Designing a minibinder against a DUF5615 domain-containing protein

The target is a DUF5615 domain-containing protein from a Pseudonocardiales bacterium.

Target sequence: MKFLLDSNLASCCAVAREAGIEAAHVRDHDLQHATDFMILEFAQQHAFVLVSEDTYFGELLARQCTVAPSLVLLRTYEPMTPDEQAAVLLANLPRLHDDLDQGAIVVIERSRLRVRRLPVLPPIPEQREQ

Starting binder sequence: NLPDILADIIAAAVYVMLGNPDKALASLKDSDDPYARELREIIEGSEGEERRARGREAFRRVYREMMELAQ

Co-folded model of the target and the binder:
């Protein structure tokens, strides 16, 4: 399982790599100026799990109803150092492995994990009970 | 519960690897888990680059074992 870290997570990426995790930063693939859509397509095509603080990636996955890439959103609602970001990410990966491997959006908050499997389905249309 | 304890241990191992024993100890709290005891021994029994290297080795072992159990 390999991870692609969004542009504001470069130092977190370096820490994850030091720990032995297969991780790359968007800059490593000349994606630092890419749109969020292009980053998602690249992650899907190359089998990355995307890591970001930007909830817009989750909105894009939901609209596209796609099964990949898996997404990890860091949503602690407080400033974190790169070391703290890496610790939060790495501490939660073992229990998230199966969900991320099969396709999921995971939101890591200060006190909980939220997991939603892909594809994110559109709202069910009003039932036809004629 | 056990998944939260294991996450706390992995976070502690990351902090030892990065040279932050105070945050590592804070993550371990009062855990009696064998890995928590190992990390405390690393923190108390070494310093500098030796401690960081031992922390990295402990992280990789704990992480690998947890990933194997998750499968």
């Amino acid at each position: 399982m390999k991870f692609l870290l969004d542009s504001n997570l470069a130092s977190c990426c370096a820490v994850a790599r030091e720990a032995g995790i297969e991780a790359a930063h968007v800059r490593d693939h000349d994606l630092q100026h890419a749109t969020d859509f292009m980053i998602l397509e690249f992650a899907q095509q190359h089998a990355f799990v995307l890591v970001s603080e930007d909830t817009y990636f989750g909105e894009l996955l939901a609209r596209q109803c796609t099964v990949a890439p898996s997404l990890v959103l860091l949503r602690t609602y407080e400033p974190m150092t790169p070391d703290e970001q890496a610790a939060v990410l790495l501490a939660n990966l073992p229990r998230l492995h199966d969900d991320l491997d099969q396709g999921a959006i995971v939101v890591i908050e200060r006190s909980r994990l939220r997991v939603r499997r892909l594809p994110v389905l559109p709202p069910i249309p009003e039932q036809r009970e004629q | 519960n056990l998944p939260d304890i294991l996450a706390d241990i992995i976070a502690a191992a990351v902090y030892v690897m990065l040279g932050n024993p105070d945050k590592a100890l804070a993550s371990l709290k009062d855990s009696d888990d064998p890995y928590a005891r190992e990390l405390r021994e690393i923190i108390e029994g070494s310093e500098g680059e030796e401690r960081r290297a031992r922390g990295r080795e402990a992280f990789r072992r704990v992480y690998r074992e947890m990933m194997e159990l998750a499968q």

All structures and binding outcomes described here are computed predictions, not measurements.

The first trial is M66Q, in the binder's fourth helix, and predicted binding is on par with that of the starting design. Met66 rests against the target's Pro94, and glutamine does the same. A flexible, uncharged side chain of similar length appears to be an adequate substitute. The starting design remains the running best.

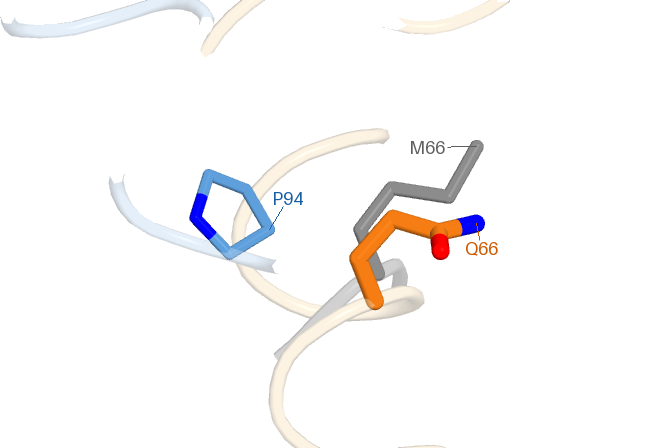
M66Q beside the target's Pro94, with the old side chain in gray, the new one in orange and the target in blue. In every panel, a dashed line is a polar contact in that particular model; the text counts only contacts that most of the models share.

R56E, in the same helix, is predicted to bind far more weakly than the running best and is dropped. Arg56 forms a salt bridge with the target's Glu18, whereas glutamate hardly reaches that residue. The binder's Arg60 also loses its hydrogen bond to the backbone of target Ala19. Reversing the charge probably turns an attraction to Glu18 into a repulsion.

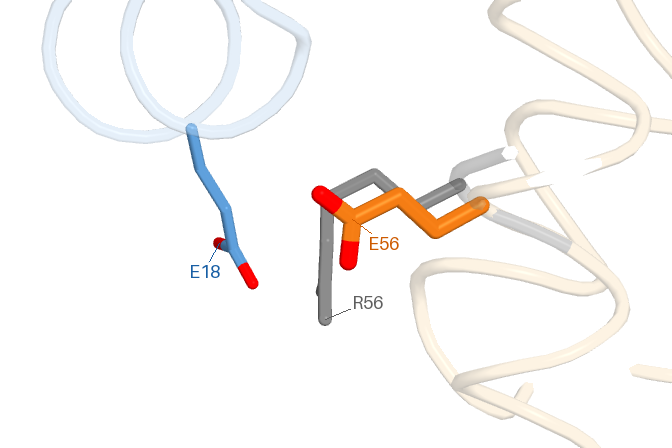
R56E and the target's Glu18.

After R56A, the binder is predicted to bind more tightly. Alanine gives up the salt bridge to target Glu18 and makes no lasting contact of its own. Elsewhere in the binder, Met66 gains contact with target Arg95, Ile10 leaves target Pro94, and Arg60 loses its hydrogen bonds to the target backbone. These changes do not readily explain the gain, but the salt bridge is evidently dispensable, which suggests that glutamate's fault lies in its negative charge. R56A is carried forward in the new running best.

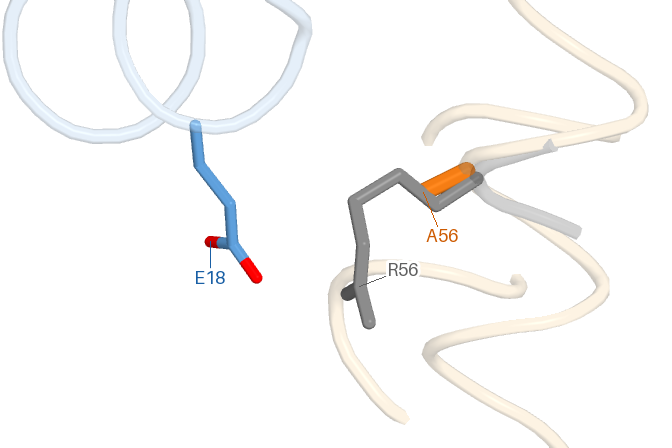
R56A and the target's Glu18.

Predicted binding after Y15N, in the first helix, is worse than that of the running best. Tyr15 lies across the target's Asp83, Glu84 and Ala87, while the short, polar asparagine holds on to none of them. The binder shifts on the target, and the salt bridge from its Lys23 to target Glu84 is among the contacts lost. Packing at position 15 may help hold the binder in place, and tyrosine stays.

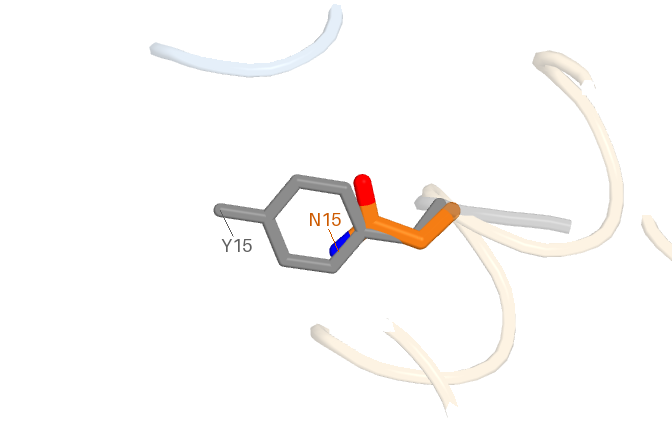
Y15N, with the old binder laid onto the new pose.

A7T, also in the first helix, gives far weaker predicted binding than the running best and is set aside. Ala7 sits against the target's Ala91. Threonine keeps that contact and adds a hydrogen bond to target Arg95, which in turn loses touch with the binder's Met66. Threonine branches close to the backbone and suits a helix less well than alanine, so crowding or helix strain may outweigh the new bond.

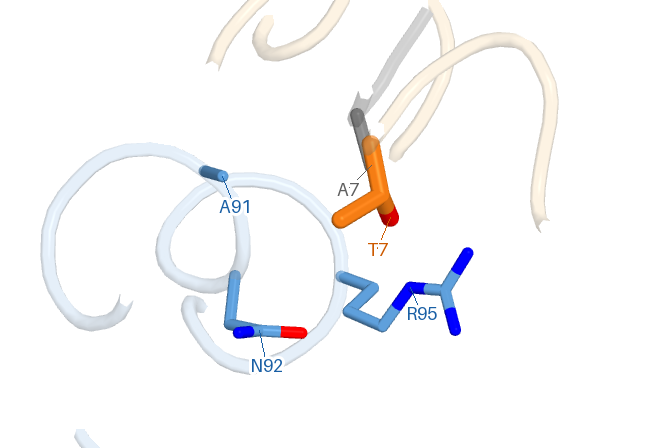
A7T with the target's Ala91, Asn92 and Arg95.

After K23R, in the second helix, the binder is expected to bind about as well as before. Arginine preserves the salt bridge that Lys23 makes with the target's Glu84 and also leans against that residue, while the binder's Tyr15 loses contact with it. Either positive side chain seems to serve, and the running best keeps lysine.

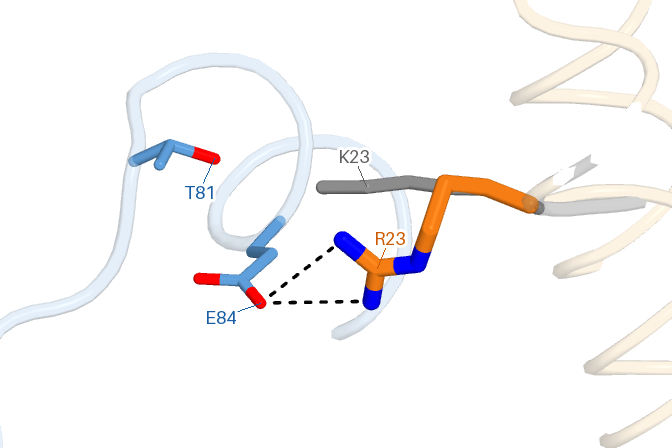
K23R with the target's Thr81 and Glu84.

Computed binding after M66Y is far worse than that of the running best. Met66 touches both Pro94 and Arg95 of the target, but tyrosine only grazes Pro94. A broad, rigid ring probably cannot follow the surface as methionine's flexible chain does, so the larger residue ends up making less contact. The mutation is discarded.

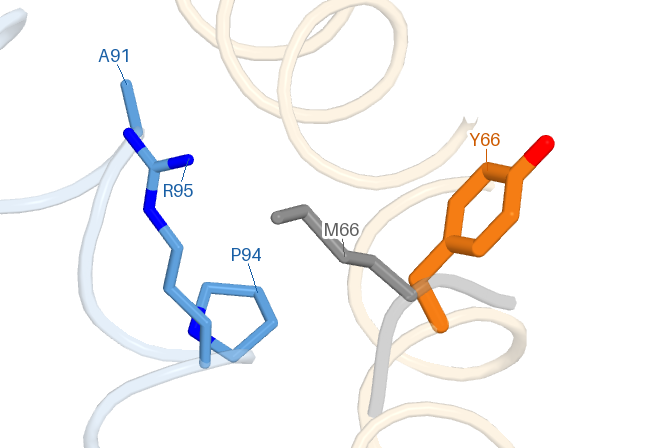
M66Y with the target's Ala91, Pro94 and Arg95.

Against the running best, F59V in the fourth helix is predicted to be weaker. The ring of Phe59 spans the target's Ala19 and Leu90, whereas valine reaches only Ala19. The binder's Arg60 picks up contacts with target Glu18 and Ala19, apparently without making up the loss. Being nonpolar seems insufficient here without the reach of the ring, and phenylalanine stays.

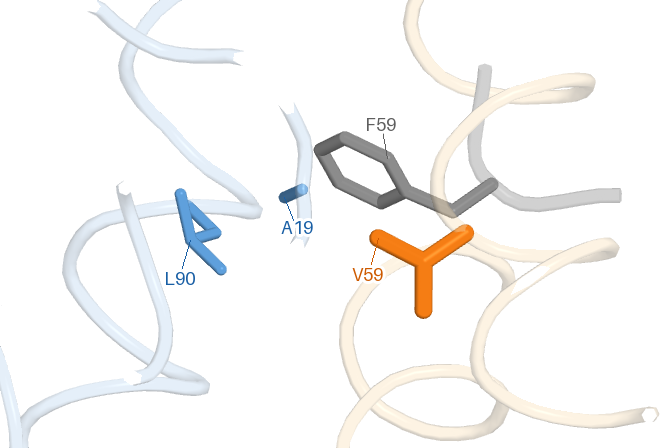
F59V with the target's Ala19 and Leu90.

After D4Y, near the start of the first helix, the binder is predicted to bind much more loosely. Asp4 forms a salt bridge with the target's Arg95, while the uncharged tyrosine finds no stable partner. The binder's Met66 loses its contact with Arg95 as well, so the aspartate may both attract that arginine and help position it. Asp4 is retained.

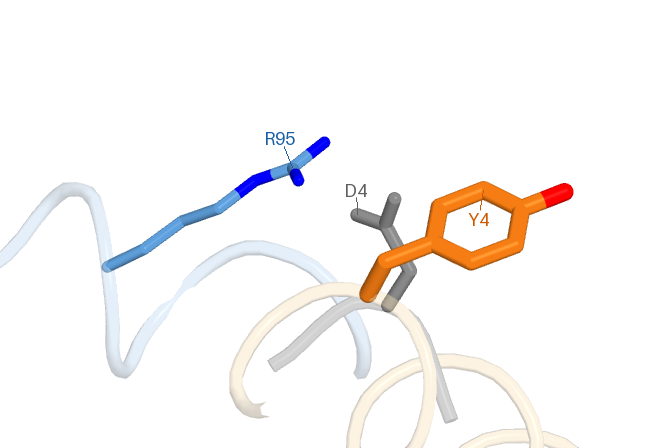
D4Y and the target's Arg95.

Modelled binding after Y15I is on par with that of the running best, which stays unchanged. Isoleucine gives up the tyrosine's contacts with target Asp83 and Glu84 but still covers Ala87, and the binder's neighboring Val14 gains contact with target Val15 and Ala86. Set beside the asparagine result, this suggests that nonpolar contact with Ala87 is the useful part of what position 15 does.

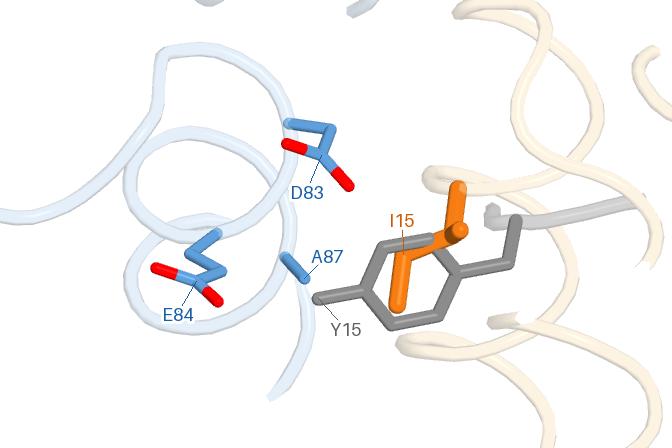
Y15I with the target's Asp83, Glu84 and Ala87.

A26E, in the second helix, is predicted to be equivalent to the running best. Neither alanine nor glutamate makes a persistent contact with the target, and the rest of the interface is unchanged. The added charge presumably lies too far from the target to matter, and it is not carried forward.

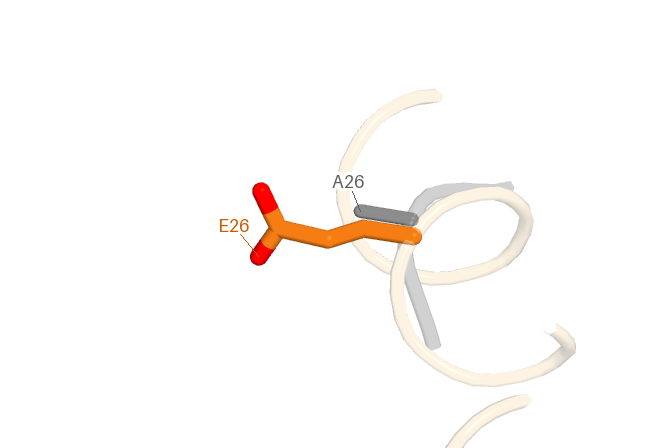
A26E on the binder, with no target residue near enough to be drawn.

After A7L, the binder is expected to bind far more loosely. Where alanine meets the target's Ala91, leucine lies against Arg95 instead, and the salt bridge between that arginine and the binder's Asp4 disappears. Further along the helix, Tyr15 parts from target Asp83 and Glu84. With threonine and leucine both faring so poorly, position 7 appears to have little spare room, and it remains alanine.

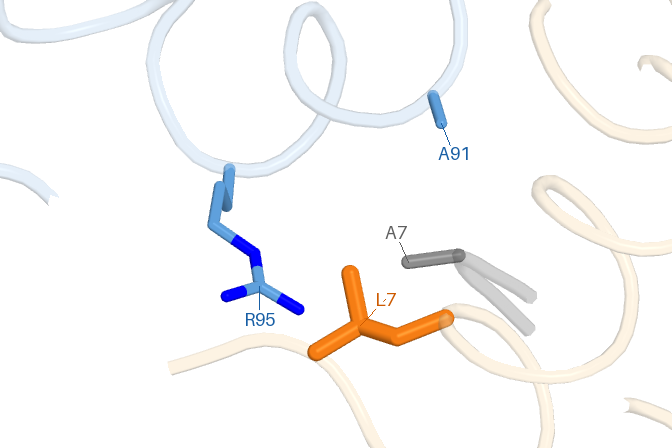
A7L with the target's Ala91 and Arg95.

Predicted binding after F59H is far worse than that of the running best. The mutant cannot be placed on the target with confidence, so its contacts are unknown. Phe59 faces the nonpolar Ala19 and Leu90 of the target, and one plausible reading is that burying histidine's polar ring there is costlier than leaving a gap with valine. The mutation is dropped.

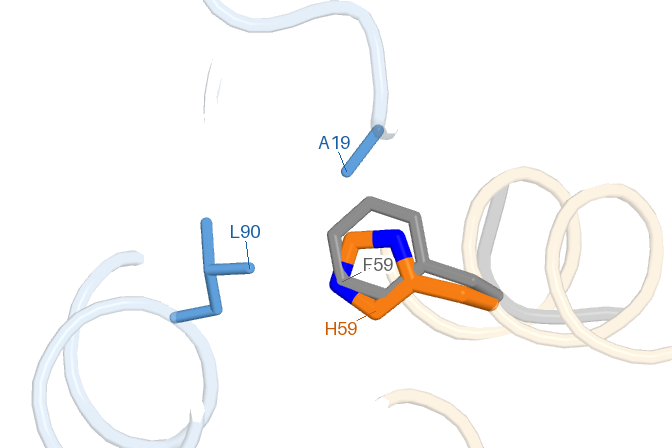
F59H with the target's Ala19 and Leu90.

Compared with the running best, M67S in the fourth helix gives equivalent computed binding. Met67 lies against the target's Pro94 and His97, and serine merely brushes Pro94. No other contact changes, so the methionine's packing seems to contribute little despite its place in the interface. The running best stays as it is.

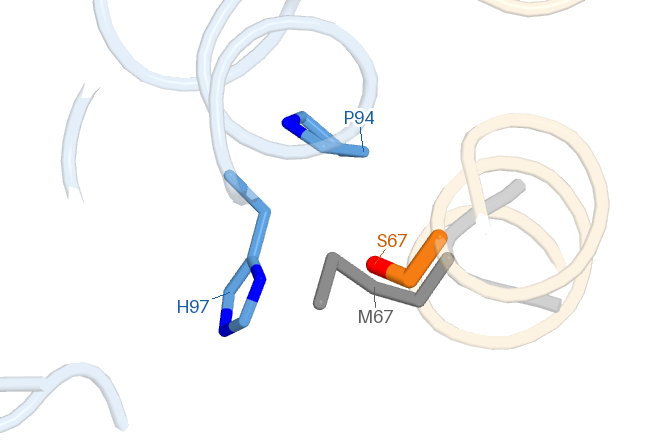
M67S with the target's Pro94 and His97.

After M66E, the binder is predicted to bind much more loosely, and methionine is kept. Glutamate still meets the target's Pro94, but it loses the methionine's contact with target Arg95 and forms no salt bridge with it. The similarly shaped glutamine is tolerated, although that trial precedes R56A. The comparison points to the cost of holding a charge against the nonpolar proline ring.

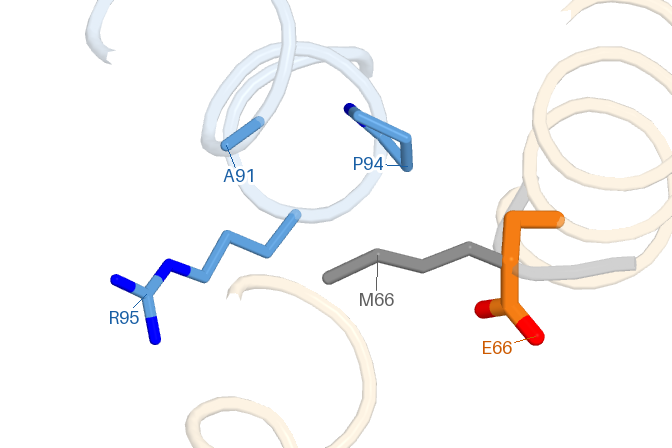
M66E with the target's Ala91, Pro94 and Arg95.

Predicted binding after I10L, in the first helix, is better than that of the running best. Ile10 touches only the target's Ala91, while leucine reaches both Ala91 and Pro94. The binder's Val14 gains contact with target Ala86, and its Arg60 meets target Ala19 and recovers a hydrogen bond to the backbone of Glu18, although its Met66 lets go of target Arg95. Moving the side chain's branch outward by one carbon may let the helices seat more snugly. I10L joins R56A in the running best.

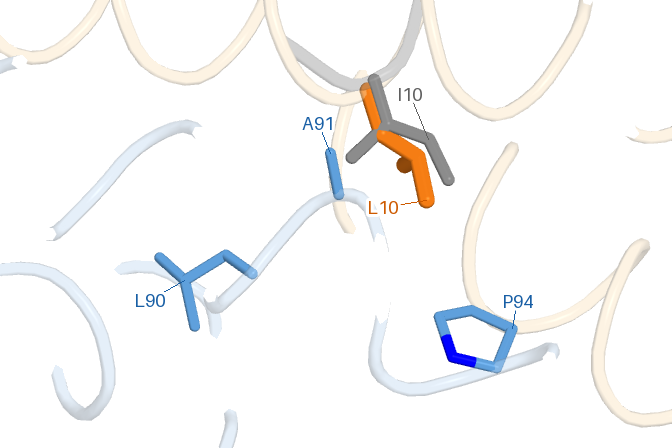
I10L with the target's Leu90, Ala91 and Pro94.

V14A, a turn further along that helix, is predicted to be far weaker than the running best and is not kept. Val14 nestles among the target's Ala86, Ala87 and Leu90. Alanine no longer reaches Ala86, and a hydrogen bond from the backbone of the binder's Pro3 to target Arg95 is also lost. Removing valine's methyl groups probably leaves a hollow in the nonpolar part of the interface.

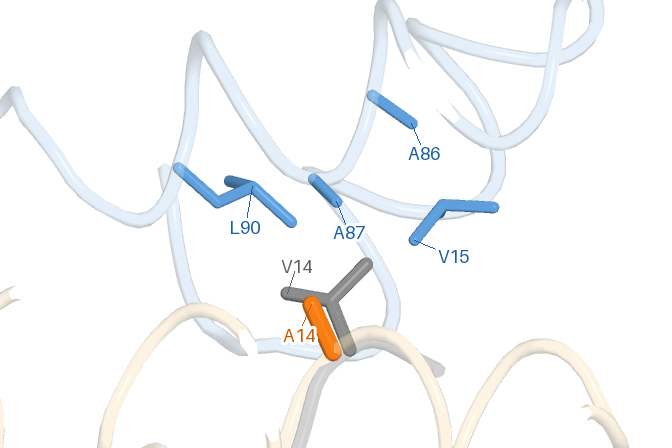
V14A with the target's Val15, Ala86, Ala87 and Leu90.

The best design overall carries R56A and I10L. It is predicted to bind far better than the starting design, and its interface is modelled with confidence.

Final binder sequence: NLPDILADILAAAVYVMLGNPDKALASLKDSDDPYARELREIIEGSEGEERRARGAEAFRRVYREMMELAQ

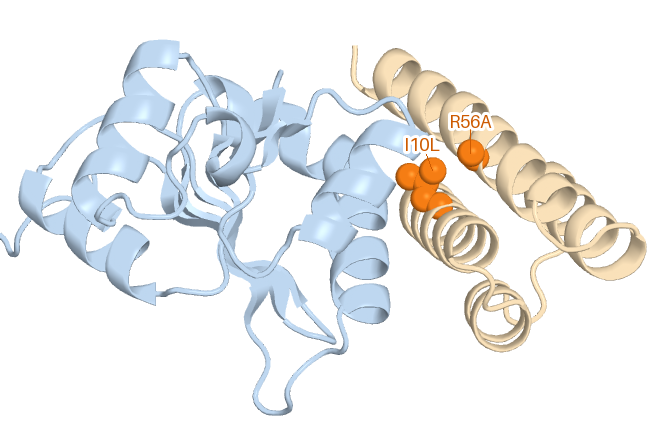
The whole final complex, with the target in pale blue, the binder in pale orange and the side chains changed by I10L and R56A as orange spheres.

The predictions favor a binder whose first and fourth helices fit closely over the nonpolar surface formed by the target's Ala19, Ala86, Ala87, Leu90, Ala91 and Pro94. Among the residues tried in the binder, that means leucine at position 10, valine at 14 and phenylalanine at 59, with a small alanine at 7. Position 15 accepts tyrosine or isoleucine, both of which cover target Ala87. Position 66 suits a flexible, uncharged chain such as methionine or, at least in the starting design, glutamine.

Around this surface, the predictions favor aspartate at binder position 4, opposite target Arg95, and alanine over arginine or glutamate at 56, near target Glu18. Lysine and arginine at 23 pair about equally well with target Glu84, and glutamate at 26 or serine at 67 makes little difference. The changes to avoid, because they are expected to weaken binding, are enlarging position 7, shrinking 14 or 59, placing a polar ring at 59 or a short polar residue at 15, replacing the acid at 4 with tyrosine, putting an aromatic ring at 66, and introducing a negative charge at 56 or 66.